# Mutating a minibinder against a GCN5-related N-acetyltransferase

The target is a bacterial GCN5-related N-acetyltransferase.

Target sequence: MNYKIIHELSKNQIDELFELYKNEWWTNTRNKKEIEVMLNNSQVIIGIENKNKQLIGFSRVLTDYVYKAFIFDVIIHKKYRKEKLGKLLMDTILNHPDLNSVKNFELYCLEEMKSFYEKWGFNHNLKNLVFMRKD

Starting minibinder sequence: MTARETILAALESRQGRRILRRQIKLLREYLPGDTDAELKEMVAQMLTVAYKKQKSRRAYLRRIFGIN

Computed backbone of the complex, before any changes:
């Protein structure tokens, strides 16, 4: 199966991203207008398309290019989850030339996903730090 | 010159060839059926998108490729 890695989304692929978001509990309230704003304000976009140019994998990175890169929205289309495309997204991000000087990569994940991200050296040891959220 | 032509030229620099070698090695693990030319095009497209987003394209070339 031939995949292509893409770094910006066509209008049709923005529609497909909207559908991917509807299938995930943490993104299912997003609308297309806000998704376009989000994409325009994300410094690195990684997409995977199949041979029919359908979007089957996605992630985005917020970064200052120096201190922090926060990886968001690692999503693989349900029909493709057995094909190690999540590993491809992570390797593409962590080896991205624009991010080569970034000191820390950070992400949120579900408890059951910890072992996946640990493959790249992520851990949840924050020492004296805690996560704070305002709603 | 187009952004793509600028990036293709920058990929001929010493740092550009290093980037290309590393990126092709990564991509070949996942895309074993693609030729070197096809993988180079994917890398060029990645950097062209990044370059076009920059507030200062000249500063980007210095940061990524080490060229003025």
């Amino acid at each position: 199966m031939n995949y292509k890695i893409i770094h910006e989304l066509s209008k049709n692929q923005i529609d497909e991203l909207f559908e991917l978001y509807k299938n995930e509990w943490w993104t299912n309230t997003r609308n297309k207008k806000e998704i376009e704003v989000m994409l325009n304000n994300s410094q690195v976009i990684i997409g995977i398309e199949n041979k029919n140019k359908q979007l089957i994998g996605f992630s985005r990175v917020l970064t200052d290019y120096v201190y922090k890169a926060f990886i968001f929205d690692v999503i693989i289309h349900k029909k493709y989850r057995k094909e190690k495309l999540g590993k491809l997204l992570m390797d593409t991000i962590l080896n991205h030339p624009d991010l080569n000087s970034v000191k820390n990569f950070e992400l949120y994940c579900l408890e059951e996903m910890k072992s996946f991200y640990e493959k790249w050296g992520f851990n949840h040891n924050l020492k004296n730090l805690v996560f704070m959220r305002k709603d | 010159m187009t952004a793509r032509e600028t990036i293709l030229a920058a990929l001929e620099s010493r740092q550009g060839r290093r980037i290309l070698r590393r990126q092709i090695k990564l991509l070949r693990e996942y895309l074993p059926g693609d030729t070197d030319a096809e993988l180079k095009e994917m890398v060029a497209q990645m950097l062209t998108v990044a370059y076009k987003k920059q507030k200062s394209r000249r500063a980007y070339l210095r940061r990524i490729f080490g060229i003025n």

Every structure and binding outcome described here comes from computational prediction, and none has been measured.

## Leu47Tyr

The Leu47Tyr mutant, altered in the binder's third helix, is predicted to bind far worse than the starting design. Leu47 rests against the target's Pro97, a pairing of two nonpolar side chains. With tyrosine there, the binder can no longer be placed on the target with confidence. A long, rigid ring tipped with a hydroxyl may not fit the space that leucine occupies. The starting design remains the current lead.

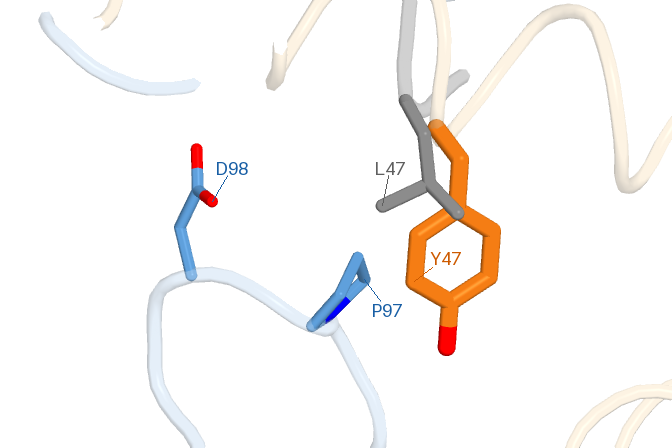
Leu47Tyr beside target Pro97 and Asp98, with the old side chain in gray, the new one in orange and the target's residues in blue. Only one of the repeated predictions is pictured each time, with dashes for its possible hydrogen bonds; the text counts only contacts that most of the models share.

## Tyr30Arg

In the second helix, Tyr30Arg is predicted to be strongly deleterious. Tyr30 does two jobs, hydrogen bonding to target Lys87 and Asp91 while lying against Lys87 and Leu88. The mutant yields no reliable complex. Arginine could in principle pair with the aspartate, but it gives up the aromatic ring and may bring a positive charge close to the lysine, and either could account for the result.

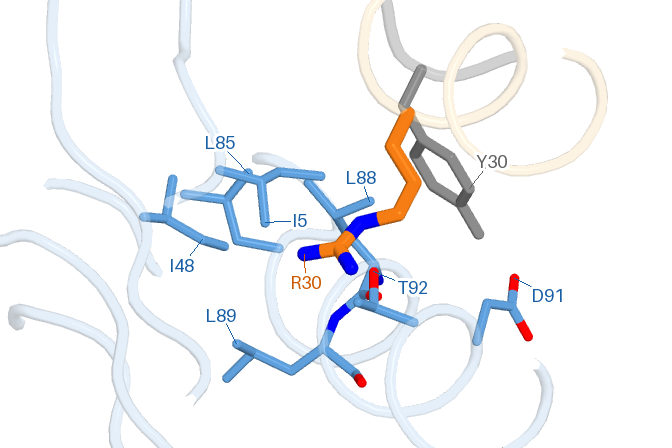
Tyr30Arg, with the mutant laid onto the earlier design's pose, among target residues including Ile5, Leu88, Asp91 and Thr92.

## Leu31Val

Leu31Val ranks lower than the current lead. Leu31 sits in the loop after the binder's second helix and touches target Tyr3, whereas the valine mutant has an uncertain placement. Both side chains are hydrophobic, so shape is the likelier issue: valine is shorter, branches nearer the backbone and may fall short of the target surface.

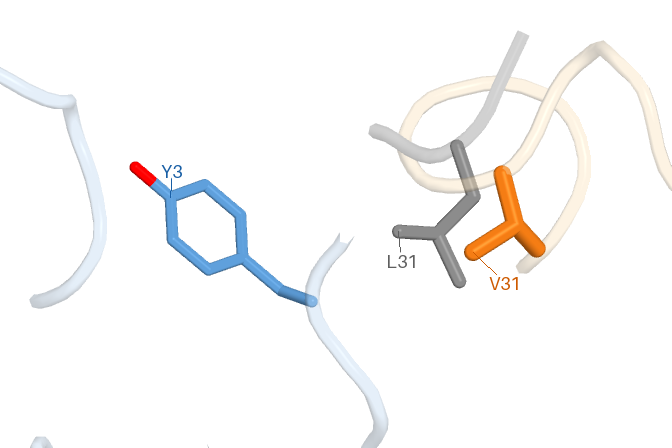
Leu31Val next to target Tyr3.

## Val49Asn

By the score, Val49Asn is far inferior to the current lead. Val49, in the third helix, lies against His7 and Glu8 of a target loop, and the prediction settles on no convincing arrangement once asparagine replaces it. Polar residues such as histidine and glutamate still offer ring faces and methylene groups to a neighbor, and a compact nonpolar side chain probably covers these better than an amide does.

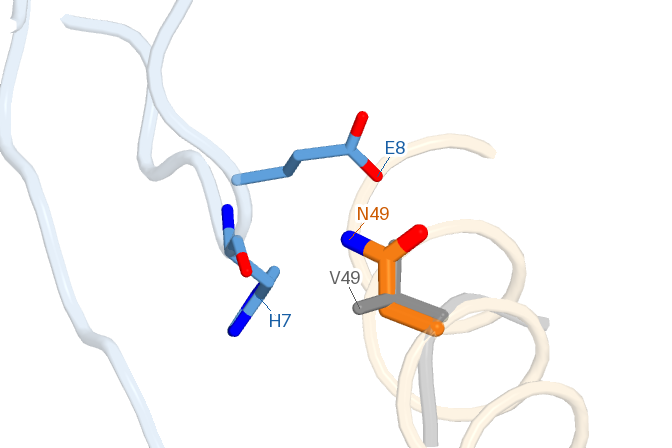
Val49Asn with target His7 and Glu8.

## Ala44Val

Ala44Val, also in the third helix, is predicted to bind better. Neither alanine nor valine keeps a consistent contact with the target here, although elsewhere the binder's Tyr30 gains a contact with target Lys84. The larger side chain might adjust how the binder's helices sit together, but the contacts at the mutated position do not explain the gain. This mutant becomes the current lead.

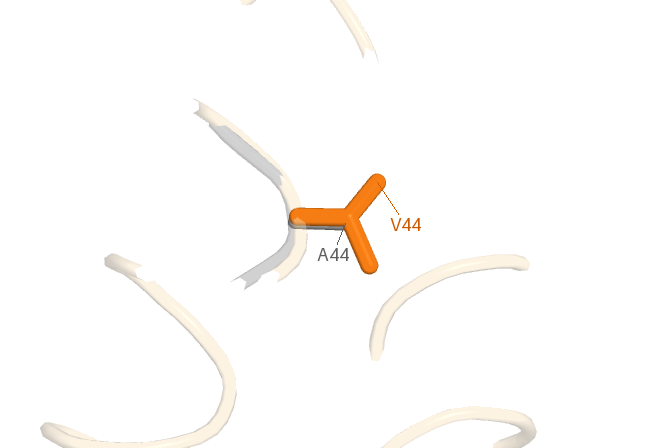
Ala44Val, with no target residue near enough to be drawn.

## Met46His

Added to the new lead, Met46His ranks far lower. From the third helix, Met46 reaches target His7, His96 and Pro97, bridging two loops that are distant in sequence. The histidine mutant gives no trustworthy binding geometry. Methionine is flexible and nonpolar, and it can presumably follow this surface in a way that a rigid, polar ring cannot.

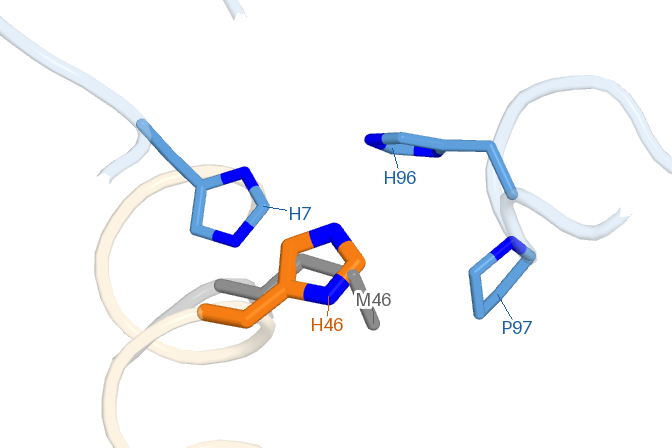
Met46His amid target His7, His96 and Pro97.

## Val49Glu

The Val49Glu mutation is predicted to be deleterious. In place of valine's close fit against target His7 and Glu8, it puts a negative charge near that of Glu8. The binder's Tyr30 also loses target Lys84, and its Lys53 loses a hydrogen bond to the backbone of target Gln43. Repulsion probably contributes, but uncharged asparagine fares badly here too, so the shared cause may be the loss of valine's nonpolar surface.

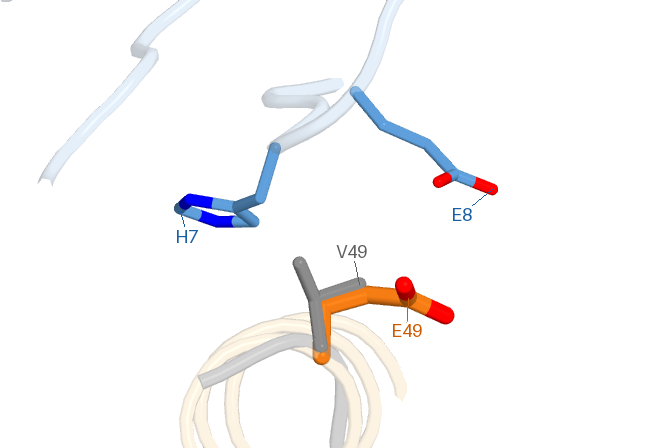
Val49Glu alongside target His7 and Glu8.

## Met46Val

With Met46Val, the binder is predicted to bind much worse. Methionine's contacts with target His7, His96 and Pro97 give way to a complex too uncertain to interpret. Valine keeps the position nonpolar, so hydrophobicity alone seems insufficient. Taken together, the histidine and valine mutants suggest that this site depends on a long, flexible side chain.

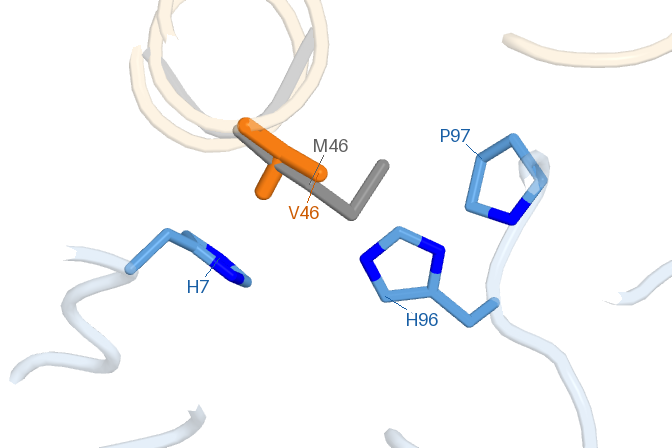
Met46Val with target His7, His96 and Pro97.

## Leu26Lys

Leu26Lys, in the second helix, is markedly inferior by the score. In the current lead, Leu26 leans on target Asp91. Lysine might look like a natural partner for that acid, yet the mutant has no dependable docked position. A salt bridge needs suitable geometry and must repay the cost of stripping water from both charges, and leucine's nonpolar contact may be worth more at this spot.

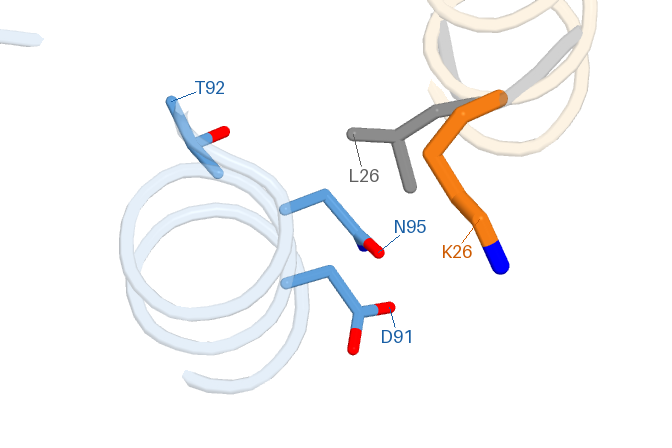
Leu26Lys near target Asp91, Thr92 and Asn95.

## Leu31Phe

Leu31Phe is predicted to be beneficial. Where leucine touches target Tyr3, phenylalanine extends from the binder's loop to both Tyr3 and Ile5. Elsewhere, binder Leu26 picks up target Asn95, while binder Met42 loses its contact with target Lys4. Since the smaller valine ranks lower, this hydrophobic patch appears to reward reach and surface area. The current lead now carries Leu31Phe/Ala44Val.

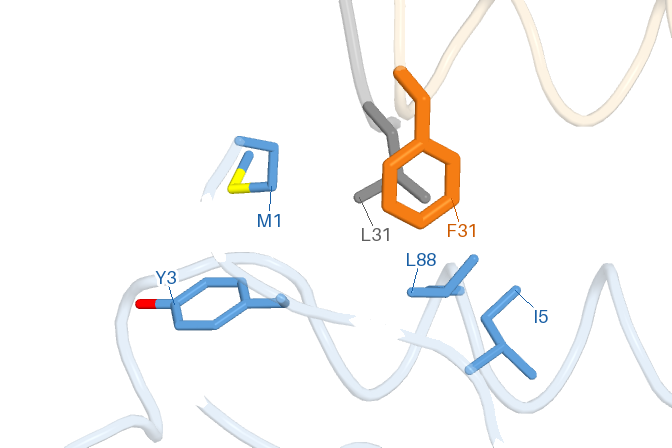
Leu31Phe among target Met1, Tyr3, Ile5 and Leu88.

## Ile19Ala

The Ile19Ala mutant ranks far below the current lead. Ile19, in the second helix, presses against target Pro97, and alanine makes no lasting contact with the target. A proline side chain offers no hydrogen bonding groups, so a binder engages it mainly through close nonpolar fit. Trimming isoleucine to a methyl group likely leaves part of that ring uncovered.

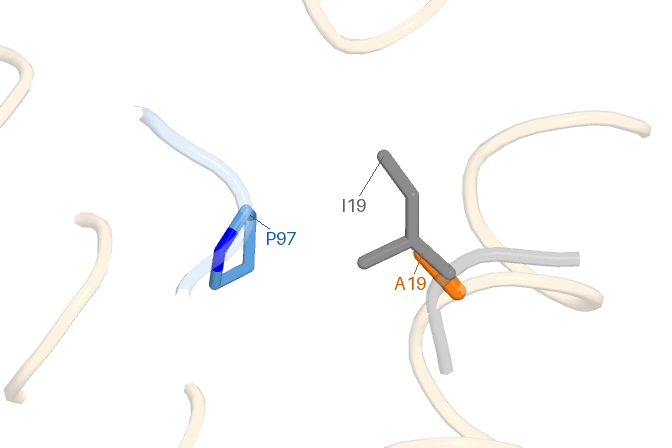
Ile19Ala beside target Pro97.

## Tyr60Asn

In the fourth helix, Tyr60Asn is predicted to be highly deleterious. Tyr60 both lies against target Asp98 and hydrogen bonds to it, whereas asparagine keeps only a hydrogen bond. New contacts appear from binder Phe31, Ala50 and Gln54 to target Leu88, Asp98 and Tyr65, respectively, but they do not compensate. The aromatic ring itself seems to matter, and a longer list of contacts need not mean a better design.

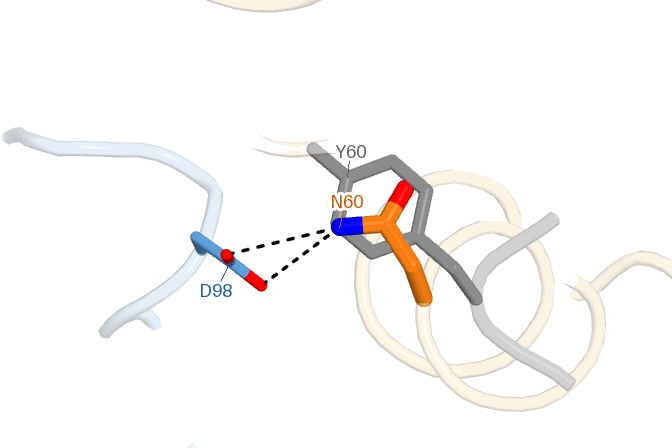
Tyr60Asn next to target Asp98.

## Ile64Thr

Ile64Thr is predicted to bind far worse than the current lead. Ile64 meets target Pro97 from the fourth helix, while the smaller, more polar threonine only grazes Pro97 and Asp98. The binder's Arg63 also loses its hydrogen bond to the backbone of target Asp98. As with Ile19Ala, removing nonpolar bulk near the proline appears costly, and here it may loosen a neighboring interaction too.

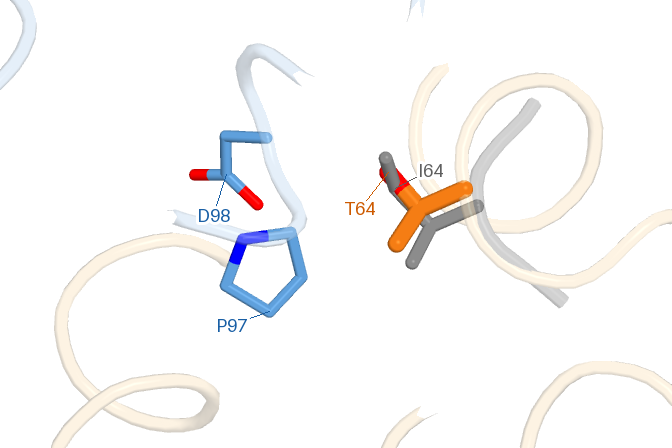
Ile64Thr with target Pro97 and Asp98.

## Gln45Glu

Gln45Glu ranks higher than the current lead. Gln45, in the third helix, makes only glancing contact with target Lys4, but glutamate forms a salt bridge with it. The two binder side chains are nearly the same size and shape, which points to the added negative charge as the source of the gain. The mutation is kept, making the current lead Leu31Phe/Ala44Val/Gln45Glu.

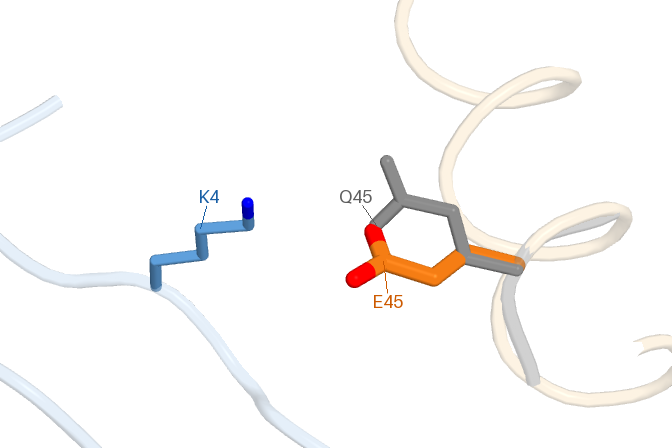
Gln45Glu beside target Lys4.

## Ser56Asn

Ser56Asn is predicted to be neutral. The position lies in the loop between the binder's third and fourth helices, and neither residue engages the target in a sustained way. Exchanging one small polar side chain for another at such a site plausibly changes little. The current lead keeps its serine.

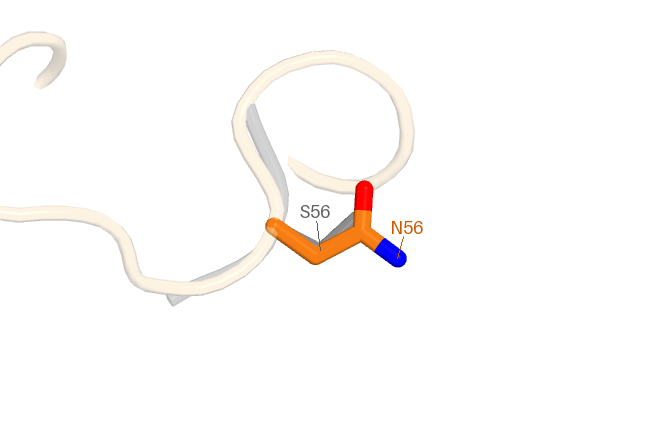
Ser56Asn, with no target residue close enough to show.

## Arg63Asp

The Arg63Asp mutant is inferior by the score. From the fourth helix, Arg63 lies along target Tyr65 and hydrogen bonds to the backbone of target Asp98. Aspartate holds neither contact, and a new one between binder Phe31 and target Leu88 does not make up the difference. It is probably too short to reach the tyrosine, and its carboxylate cannot donate a hydrogen bond as arginine does.

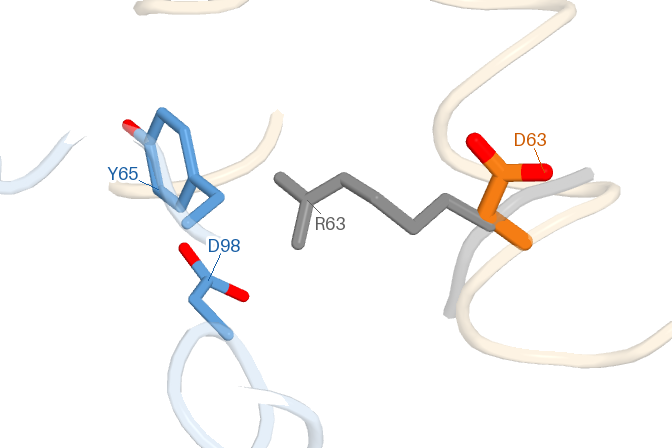
Arg63Asp near target Tyr65 and Asp98.

## Ala50Ser

With Ala50Ser, in the third helix, the design is predicted to bind better. Ala50 only brushes target Asp98, whereas serine hydrogen bonds to it. Serine adds just a hydroxyl group, so it likely supplies a donor for the nearby acid without crowding its neighbors. This mutation joins those already in the current lead.

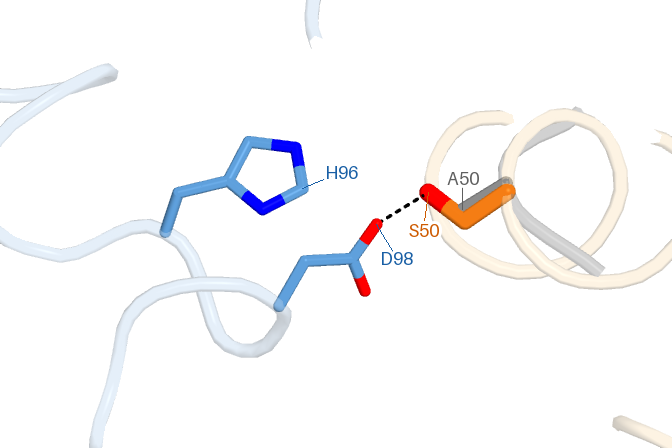
Ala50Ser with target His96 and Asp98.

## Leu31Phe/Ala44Val/Gln45Glu/Ala50Ser

The best design overall combines Leu31Phe/Ala44Val/Gln45Glu/Ala50Ser. It ranks far higher than the starting minibinder, and its interface is predicted with confidence.

Final sequence: MTARETILAALESRQGRRILRRQIKLLREYFPGDTDAELKEMVVEMLTVSYKKQKSRRAYLRRIFGIN

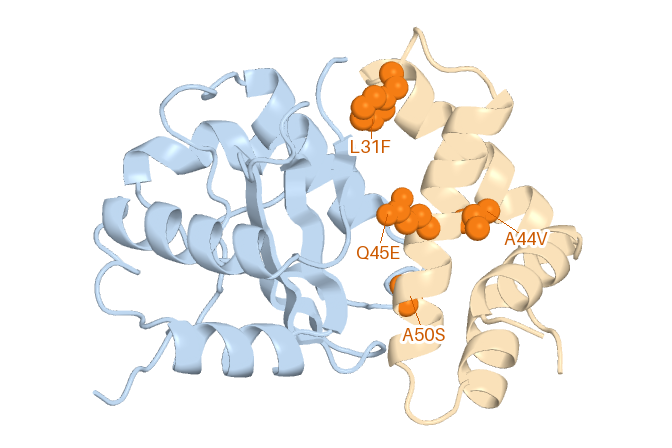
The whole final complex, with the target in pale blue, the binder in pale orange and the side chains of Leu31Phe/Ala44Val/Gln45Glu/Ala50Ser as orange spheres.

## What this target wants from a binder

The predictions favor a close nonpolar fit around target Pro97. In the final design, binder Ile19, Met46 and Leu47 supply it, with Ile64 alongside at target Asp98. Binder Gln23 also touches the proline and hydrogen bonds to the backbone of target Asn95. Target Asp98 is best served by hydrogen bond donors: a small serine at binder position 50, an aromatic tyrosine at 60 and a long arginine at 63 that reaches its backbone.

Along the target helix bearing Lys87, Leu88 and Asp91, the preferred binder residues are the nonpolar Leu26 and Tyr30, which offers both a ring and a hydroxyl. Near the target's N-terminus, the predictions favor a large hydrophobic residue at binder position 31, where phenylalanine ends up against target Met1 and Ile5. They also favor an acid at binder position 45, opposite target Lys4, and a compact nonpolar residue at 49, against target His7 and Glu8. Valine at binder position 44 is predicted to help, though the reason is unclear.

The changes to avoid, according to these predictions, are shortening the hydrophobic side chains that meet the target, putting histidine at binder position 46 or tyrosine at 47, and giving up either interface tyrosine or Arg63. Polar or charged replacements for Leu26 and Val49 also rank lower. New polar interactions are predicted to pay off where a side chain scarcely reaches the target and a small change gives it a complementary partner.